# Tuning a nanobody against an AAA-type ATPase domain

The starting design was a 126-residue nanobody (VHH) modelled against an ATPase AAA-type core domain-containing protein from Actinomycetota. All structures and binding effects here were computed rather than measured, and may be mistaken.

Target sequence: MMRVSVVGNSGSGKTTLGRALAARLGVPHVELDGIYHQADWQPLPTEEFRALVDAATAAGGWVVDGNYSAVRDLVWARADTVVVLDPPRRTVMRQVILRTLRRVALRVELWNGNREQWRNLFARDPQESVVVWAWRRHSVYRERYLAMAADPMWRHLTFVRIRSRADARRLLDAGNAAAGL

Starting nanobody: QVQLQESGGGLVQAGGSLRLSCAASERIDNFLAVGWFRQGPGKEREFAAAISGADGSTYYADSVKGRFTISRDNDKNTVYLQMNSLKPDDTAVYYCAAVDNASNVEHLGPAEVDYWGQGTQVTVSS

The predicted pose of the binder on its target:
């Protein structure tokens, strides 16, 4: 394990885990979000983004966190391991509820319409509930991960699923062993 | 496995209207967002509009705000872009785009798009 792609939803802890793993392996930590997003959320042109990621992953070992389709071919072709943050559905649901309540309470707009987000949290119509959407999407996201892991194009990759703190600790302990004595 | 197919492009006079459709191979609310990017001659694909899978909230680029309306029909797996008051500057290939994971749905860049359609040409004549 020398070239690792860490993937997961925003706020899943992928950057924290990626940094810790990079430290255990003794390799650079590359945050794709930090490369792609410039001031005021202005994205880099795609060619510049690819060039920076190409340079960052061209040689040696590394830990890259993030999964952008525009650079997946570069990262996953060179990686040996993909670490998927796949927390239990209950944990994801707690995070969704707390994030929605925080946005409404702090008047932070992520998706427009704070008052509508309150309604959506407690709506009886399943299609209008953020909670129901998040519940359903957990299964969809997992199915897509499983399909990618089964794709013959990626058979050189070892997919490691992190569902718990214990899984994360086992990964980090494996990183110490890979770095050797 | 995810497929997106656009339709409804064509030639229209300035001030006219067109409605684009994007048929997806699965439910629109399976994605974080579905929307439209456009590519003018010699330019990179740029964000035009998106609709959130979570709650149906809509987002627009400043250049199209007030003229374009995005909507969805989850039962038909389809997203629509109603384009009114079209200008010659709106001439572009319009791409349907689906996003599974993004830091900010309001400021999507093309590298955040996980699935692209093949594109449909919209041409606005003077």
């Amino acid at each position: 394990m020398m070239r690792v792609s860490v993937v997961g939803n925003s706020g899943s802890g992928k950057t924290t885990l990626g940094r810790a793993l990079a430290a255990r392996l003794g390799v650079p930590h590359v945050e794709l979000d930090g490369i792609y997003h410039q001031a005021d959320w202005q994205p880099l042109p795609t060619e510049e983004f690819r060039a920076l990621v190409d340079a960052a992953t061209a040689a040696g070992g590394w830990v890259v966190d993030g999964n952008y389709s525009a650079v997946r071919d570069l990262v996953w072709a060179r990686a040996d391991t993909v670490v998927v943050l796949d927390p239990p559905r209950r944990t994801v649901m707690r995070q969704v509820i707390l994030r929605t309540l925080r946005r409404v309470a702090l008047r932070v707009e992520l998706w427009n319409g704070n008052r509508e987000q309150w309604r959506n949290l407690f709506a009886r119509d399943p299609q209008e509930s953020v909670v129901v959407w998040a519940w359903r999407r957990h299964s969809v996201y997992r199915e897509r991960y499983l399909a990618m892991a089964a794709d013959p194009m990626w058979r050189h990759l070892t997919f490691v699923r992190i569902r718990s703190r214990a899984d994360a600790r086992r990964l980090l302990d494996a990183g110490n062993a890979a770095a050797g004595l | 496995q995810v497929q997106l197919q656009e339709s409804g492009g064509g030639l229209v006079q300035a001030g006219g209207s067109l409605r684009l459709s994007c048929a997806a191979s699965e439910r629109i609310d399976n994605f974080l967002a579905v929307g439209w990017f456009r590519q003018g001659p010699g330019k990179e694909r740029e964000f035009a509009a998106a609709i959130s899978g979570a709650d149906g909230s809509t987002y627009y680029a400043d250049s199209v705000k007030g003229r374009f309306t995005i909507s969805r029909d989850n039962d038909k797996n389809t997203v629509y872009l109603q384009m009114n008051s079209l200008k010659p500057d709106d001439t572009a290939v319009y791409y349907c785009a689906a996003v599974d994971n993004a830091s900010n749905v309001e400021h999507l860049g093309p590298a955040e798009v996980d699935y692209w359609g093949q594109g449909t040409q919209v041409t606005v004549s003077s």

Residues are numbered sequentially along each chain, not by an antibody scheme. The nanobody's CDR1 lay against target Trp133, Arg136, Arg137 and Arg144, and CDR2 also met Trp133. CDR3 stretched from those arginines to target Tyr36, Trp41 and Ser69, while framework Glu44 hydrogen-bonded to target Thr46.

Each candidate carried substitutions in the nanobody and was compared with the reference, the best design up to that point.

## p.Ser57Val and p.Val113Gln

This candidate ranked far worse than the starting design. Binder Ser57 in CDR2 had made no lasting contact, and Val113 in CDR3 had only grazed target Ser69. The new sequence gave no reliable pose, which those sparse contacts did not explain.

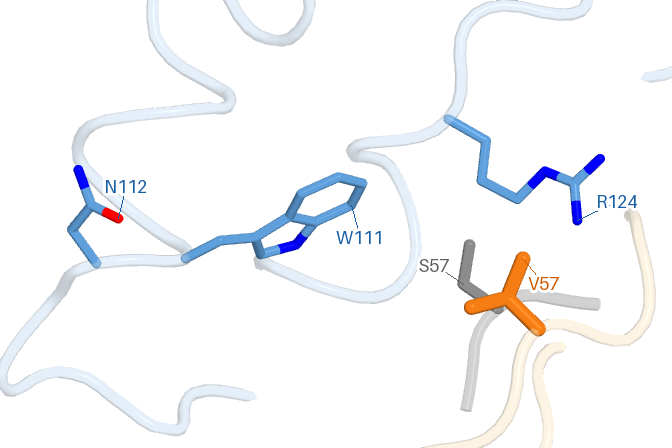
The p.Ser57Val site with target Trp111, Asn112 and Arg124; close-ups show old side chains in gray, new ones in orange and target residues in blue. Only one of the repeated predictions is pictured each time, with dashes for its possible hydrogen bonds; the text follows the consensus of the predictions, so the two can differ.

## p.Arg27Ser and p.Val113Thr

Predicted affinity was lower with this pair. In CDR1, binder Ser27 removed a positive charge near target Arg136 but found no stable contact, while binder Thr113 made a backbone hydrogen bond to target Ser69. Both changes looked harmless, leaving the decline unexplained.

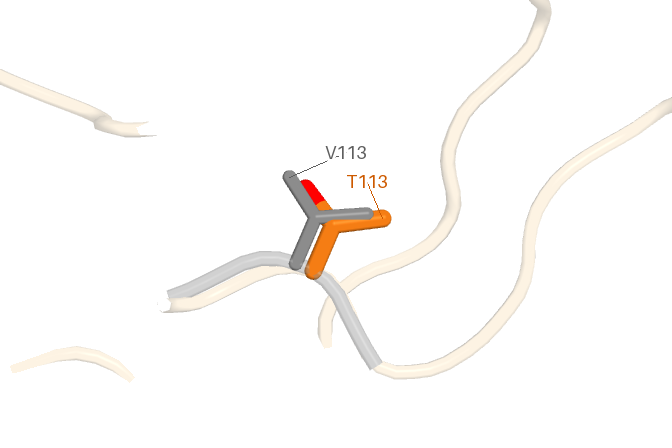
The p.Val113Thr site, with no target residue close enough to draw.

## p.Gly53Met and p.Asn104Tyr

Together these substitutions ranked better, and both were carried into a new reference. Binder Gly53 had hydrogen-bonded to target Trp133 through its backbone, whereas methionine packed against that ring. In CDR3, Tyr104 kept asparagine's contact with target Trp41 and added His37.

Larger side chains covering aromatic surfaces plausibly outweighed the loss of binder Asp100's salt bridge to target Arg137, though neither substitution was tested alone.

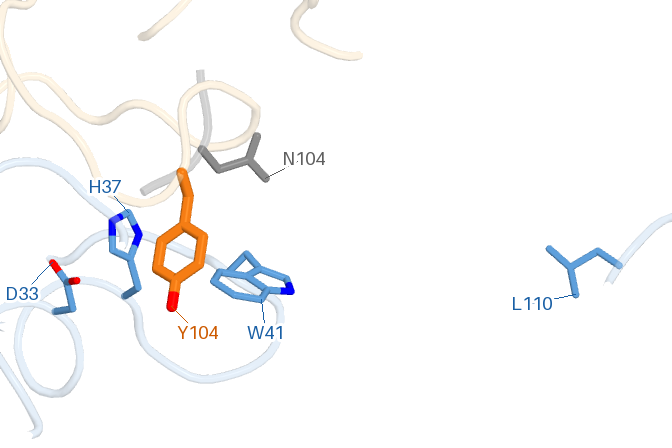
The p.Asn104Tyr site with target Asp33, His37, Trp41 and Leu110.

## p.Ala54Met, p.Ser57His and p.Asn101Glu

The candidate ranked about level with the reference and was set aside. Binder Met54 lay against target Trp133 as alanine had, and His57 only brushed target Arg107. Binder Glu101 exchanged asparagine's hydrogen bond to the target Gly8 backbone for a salt bridge with Lys14, a hydrogen bond with Tyr141 and packing against Asn9. Binder Asp114 lost its bond to target Ser69, so gains and losses may have cancelled.

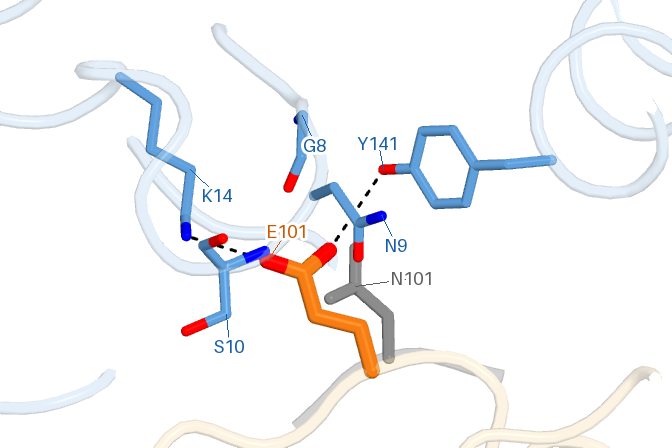
The p.Asn101Glu site with target Gly8, Asn9, Ser10, Lys14 and Tyr141.

## p.Ser52Asp, p.Asp100Pro and p.Asn101Glu

This combination outperformed the reference in silico and replaced it. Binder Pro100 gave up aspartate's salt bridge to target Arg144 but retained the packing there and the backbone bond to Arg137. Binder Glu101 now paired with Arg144 and hydrogen-bonded to target Tyr145, so the acidic partner had effectively moved one position along.

In CDR2, Asp52 lightly touched target Arg103 where serine had made no regular contact, and binder Asp55 gained a salt bridge to that arginine. Acids probably suited these basic patches, but the credit belonged to the whole set.

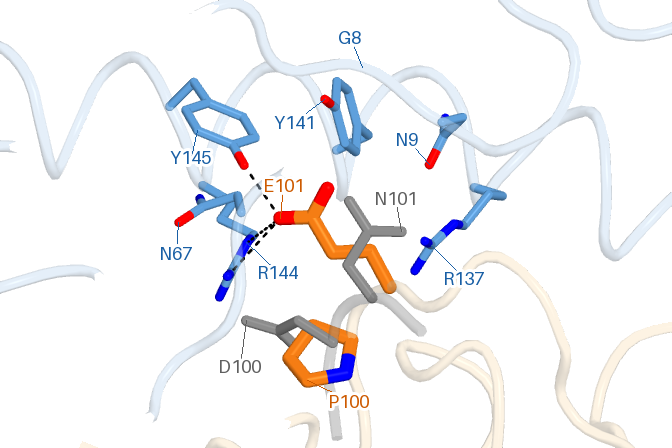
The p.Asn101Glu and p.Asp100Pro sites with target Arg137, Tyr141, Arg144 and Tyr145.

## p.Ser57His

On its own, p.Ser57His raised predicted affinity and joined the reference. Binder Ser57 had by now formed a hydrogen bond with target Gln117. Histidine preserved it and also packed against Gln117 and Arg103, suggesting that a polar ring could supply both bonding and surface coverage. In this model, neighbouring binder Asp52 formed salt bridges with target Arg99 and Arg103.

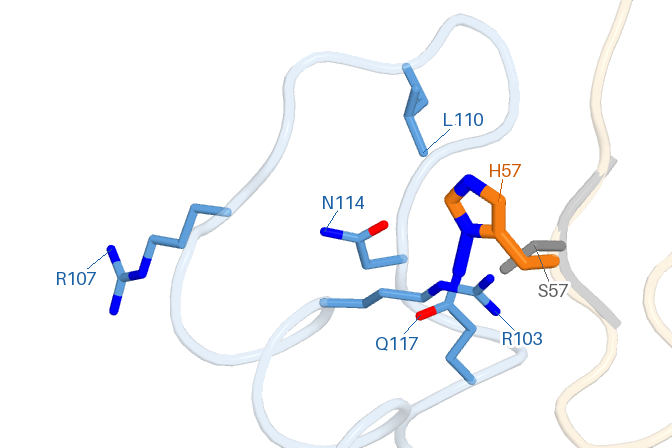
The p.Ser57His site with target Arg103, Arg107 and Gln117.

## p.Ala54Ser

This single substitution was computed to be unfavorable. Binder Ser54 still rested on target Trp133 and added a hydrogen bond to Arg99, but binder Ser103 lost its bonds to target Ser10 and Lys14. A hydroxyl beside the tryptophan may have cost more to strip of water than its new bond repaid.

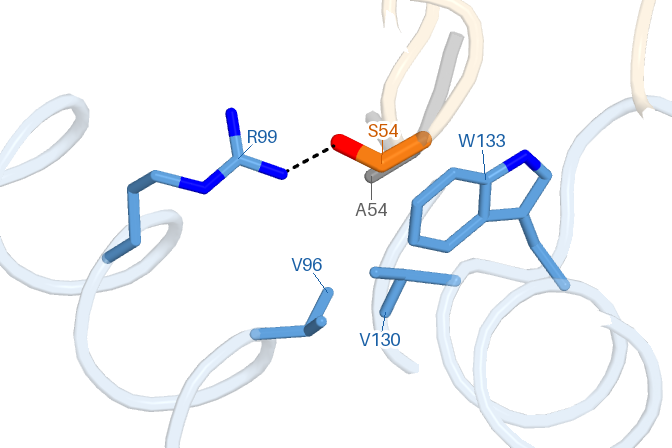
The p.Ala54Ser site with target Val96, Arg99, Val130 and Trp133.

## p.Ala54Ile and p.His57Ser

The pair ranked far lower. Binder Ile54 touched target Arg99 as well as Trp133, while Ser57 traded histidine's contacts with target Arg103 and Gln117 for a hydrogen bond to Arg107. Binder framework residues Asn74 and Asp75 let go of target Gln127. Undoing the histidine probably contributed, and branched isoleucine may have added to the cost.

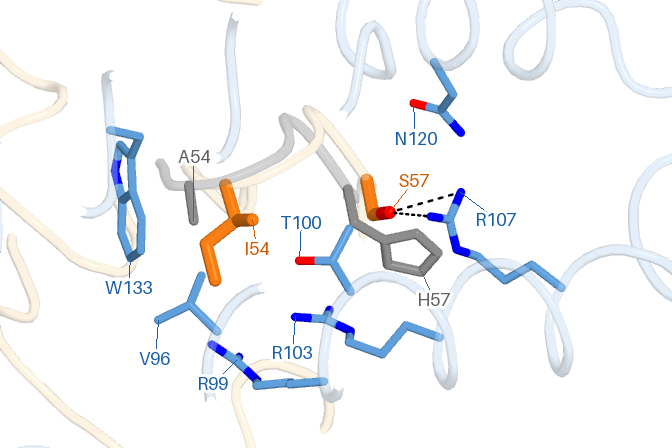
The p.Ala54Ile and p.His57Ser sites with target Arg99, Arg103, Arg107 and Trp133.

## p.Met53Trp and p.Tyr104Ser

These substitutions underperformed in silico. Binder Trp53 packed against target Trp133, as methionine had. Binder Ser104 kept target Trp41 but lost the tyrosine's reach to Asp33 and His37, and binder Asp52 and Asp55 lost their salt bridges to target Arg103. Either reduced coverage in CDR3 or extra bulk in CDR2 could have been responsible.

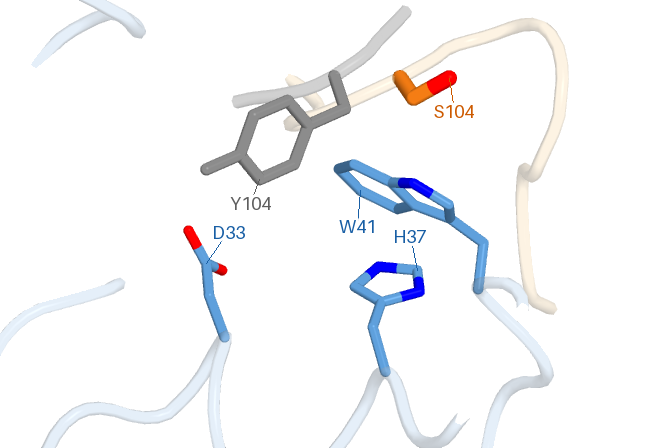
The p.Tyr104Ser site with target Asp33, His37 and Trp41.

## p.Arg27Tyr, p.Met53Trp and p.Asp55Ser

Predicted affinity fell sharply for this candidate. Binder Asp55 had paired with target Arg103 and engaged Thr100, Gln117 and Asn120, whereas serine merely skimmed Arg103. Binder Tyr27 had little of arginine's packing against target Arg136, and Trp53 stayed on target Trp133. Losing the well-connected acid was a likely cause, although binder Asp52 again parted from Arg103, as in the previous candidate carrying Trp53.

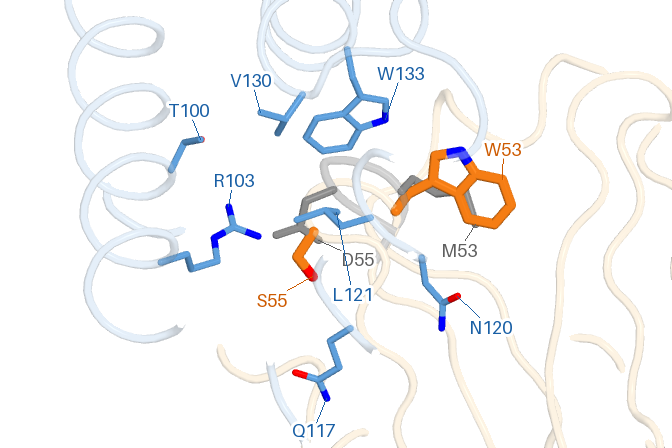
The p.Asp55Ser and p.Met53Trp sites with target Thr100, Arg103, Gln117, Asn120 and Trp133.

## p.Asn30Asp, p.Ser103Asp and p.Pro110Lys

The trio ranked much worse, and no dependable pose emerged. Binder Asn30 had bonded to target Arg136 and packed against Val140, while Pro110 had only skirted target Tyr36 and Thr46. Binder Ser103 had hydrogen-bonded to target Ser10, Lys14 and Asp33. An aspartate there might have been repelled by Asp33, and removing the proline might have loosened CDR3.

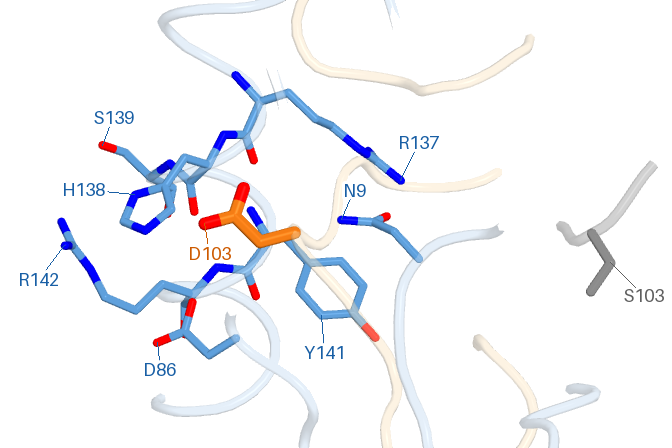
The p.Ser103Asp variant laid onto the reference pose, with target Asn9, Arg137, His138 and Tyr141.

## p.Leu32Ala, p.Tyr104Arg and p.Val113Thr

This set was computed to be strongly unfavorable. Shortening binder Leu32 to alanine left only a faint touch on target Trp133 and Arg137. Binder Arg104 held target Trp41 but, like serine, missed Asp33 and His37, while Thr113 kept valine's backbone bond to target Ser69. Thinner packing at both tryptophan patches was a reasonable explanation, and binder Glu44 also lost its hydrogen bonds to target Thr46.

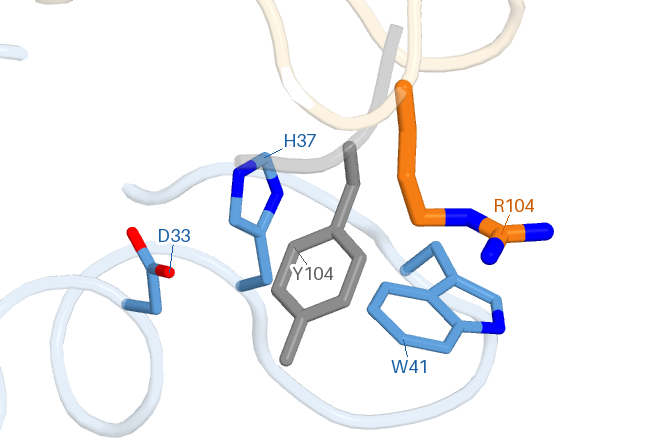
The p.Tyr104Arg site with target Asp33, His37 and Trp41.

## p.Asn30Thr and p.Asp114Tyr

With these substitutions the design ranked far below the reference, and its placement was uncertain. Binder Asp114 had formed salt bridges with target Arg72 and Arg144, which neutral tyrosine could not reproduce. That loss may have mattered most, but replacing binder Asn30 also put its contacts with target Arg136 and Val140 at risk.

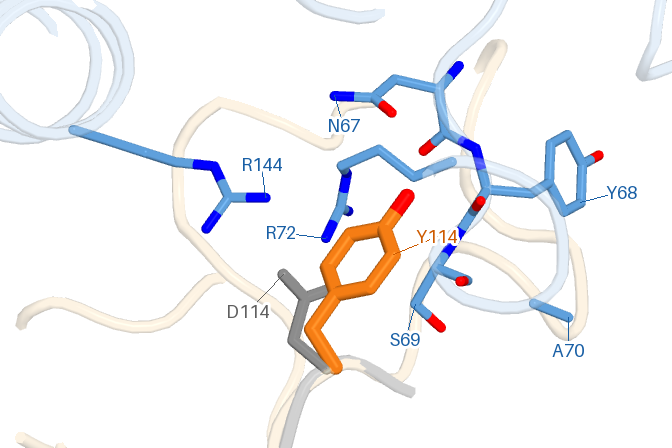
The p.Asp114Tyr variant laid onto the reference pose, with target Ser69, Arg72 and Arg144.

## p.Asp52Gln, p.Glu101Thr and p.Glu112Phe

Predicted affinity was much lower, with no trustworthy pose to inspect. Binder Asp52 had paired with target Arg99 and Arg103, Glu101 had engaged target Tyr141, Arg144 and Tyr145, and Glu112 had lain against target Tyr36 and Tyr68. Every substitution removed a negative charge, presumably weakening the match to this arginine-rich surface.

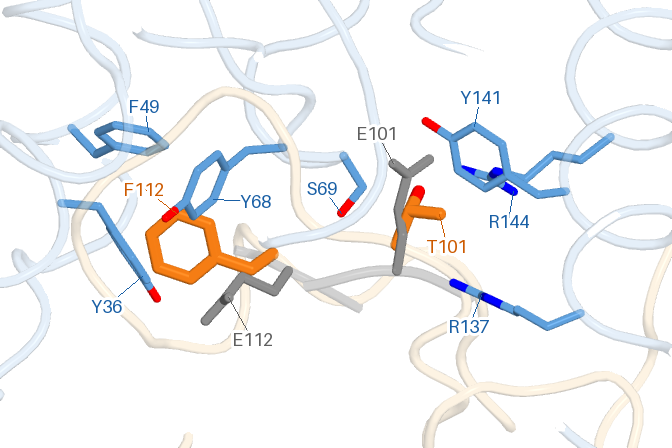
The p.Glu101Thr and p.Glu112Phe variant laid onto the reference pose, with target Tyr36, Tyr68, Tyr141 and Arg144.

## p.Tyr59Ile

The ranking was essentially unchanged by p.Tyr59Ile, so the reference stayed. In CDR2, isoleucine lost tyrosine's hydrogen bond to target Arg103 and made no persistent contact. Binder Glu106 gained a salt bridge to the same arginine, perhaps compensating.

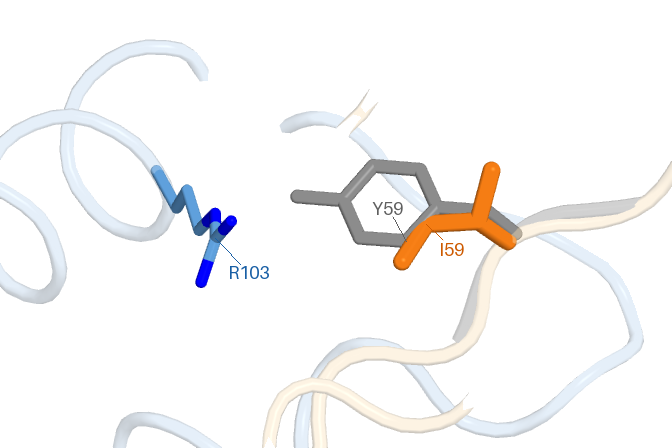
The p.Tyr59Ile site with target Arg103.

## p.Gly109Arg and p.Ala111Ser

This candidate underperformed badly in silico and could not be placed with confidence. Binder Gly109 had sat at the edge of target Tyr36 and Pro43. Binder Ala111 had nestled against target Tyr36 and Phe49, its backbone bonding to Tyr36, Ser69 and Ala70. A hydroxyl may have suited that aromatic niche poorly, or replacing the flexible glycine may have distorted the loop.

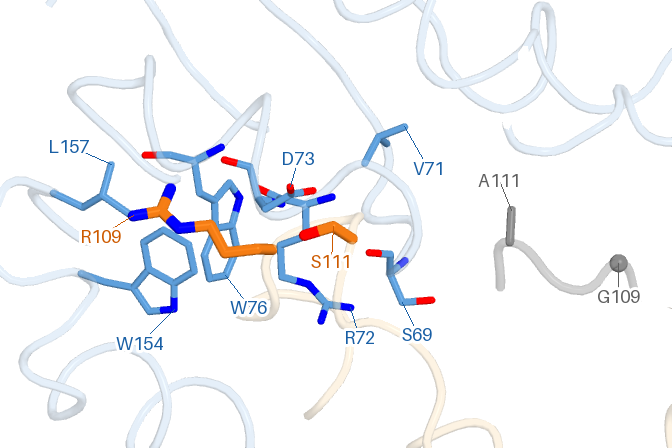
The p.Ala111Ser and p.Gly109Arg variant laid onto the reference pose, with target Ser69, Val71, Arg72 and Trp76.

## p.Pro100Arg and p.Ala102Ser

The pair ranked lower than the reference. Binder Arg100 retained proline's backbone bond to target Arg137 and its packing against Arg144, but brought a positive charge close to the latter. Binder Ser102, like alanine, hardly reached target Ser10. Charge repulsion seemed the simplest explanation, though it was not isolated.

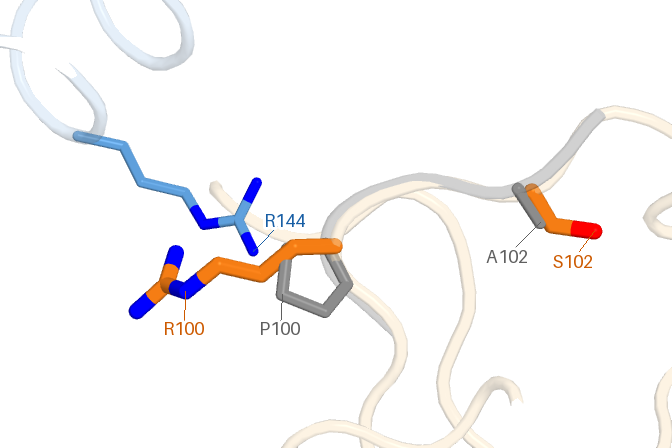
The p.Pro100Arg and p.Ala102Ser sites with target Arg144.

## The resulting design

The overall best design carried p.Ser52Asp, p.Gly53Met, p.Ser57His, p.Asp100Pro, p.Asn101Glu and p.Asn104Tyr. It ranked far better than the start, with a confidently predicted interface.

Final nanobody: QVQLQESGGGLVQAGGSLRLSCAASERIDNFLAVGWFRQGPGKEREFAAAIDMADGHTYYADSVKGRFTISRDNDKNTVYLQMNSLKPDDTAVYYCAAVPEASYVEHLGPAEVDYWGQGTQVTVSS

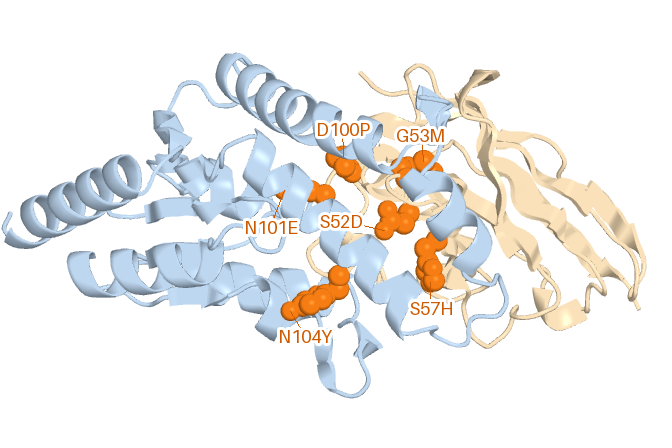
The whole final complex, with the target in pale blue, the binder in pale orange and side chains that differ from the start as orange spheres.

## What this target wants from a binder

The predictions favored acids facing the target's arginines: binder Asp52 and Asp55 at Arg99 and Arg103, and binder Glu101 and Asp114 at Arg144. They also favored nonpolar packing on target Trp133 from binder Leu32, Met53 and Ala54, and a tyrosine at binder position 104 spanning target His37 and Trp41. Binder His57 supplied a polar ring at target Arg103 and Gln117, while small Ala111 fitted against target Tyr36 and Phe49.

Changes to avoid, by these predictions, included removing those acids, placing a positive charge beside target Arg144, making binder position 54 polar, and swapping Met53 for tryptophan or Tyr104 for serine or arginine. Most of these lessons came from combined substitutions, so the firmest were the preferences for histidine over serine at binder position 57 and alanine over serine at 54.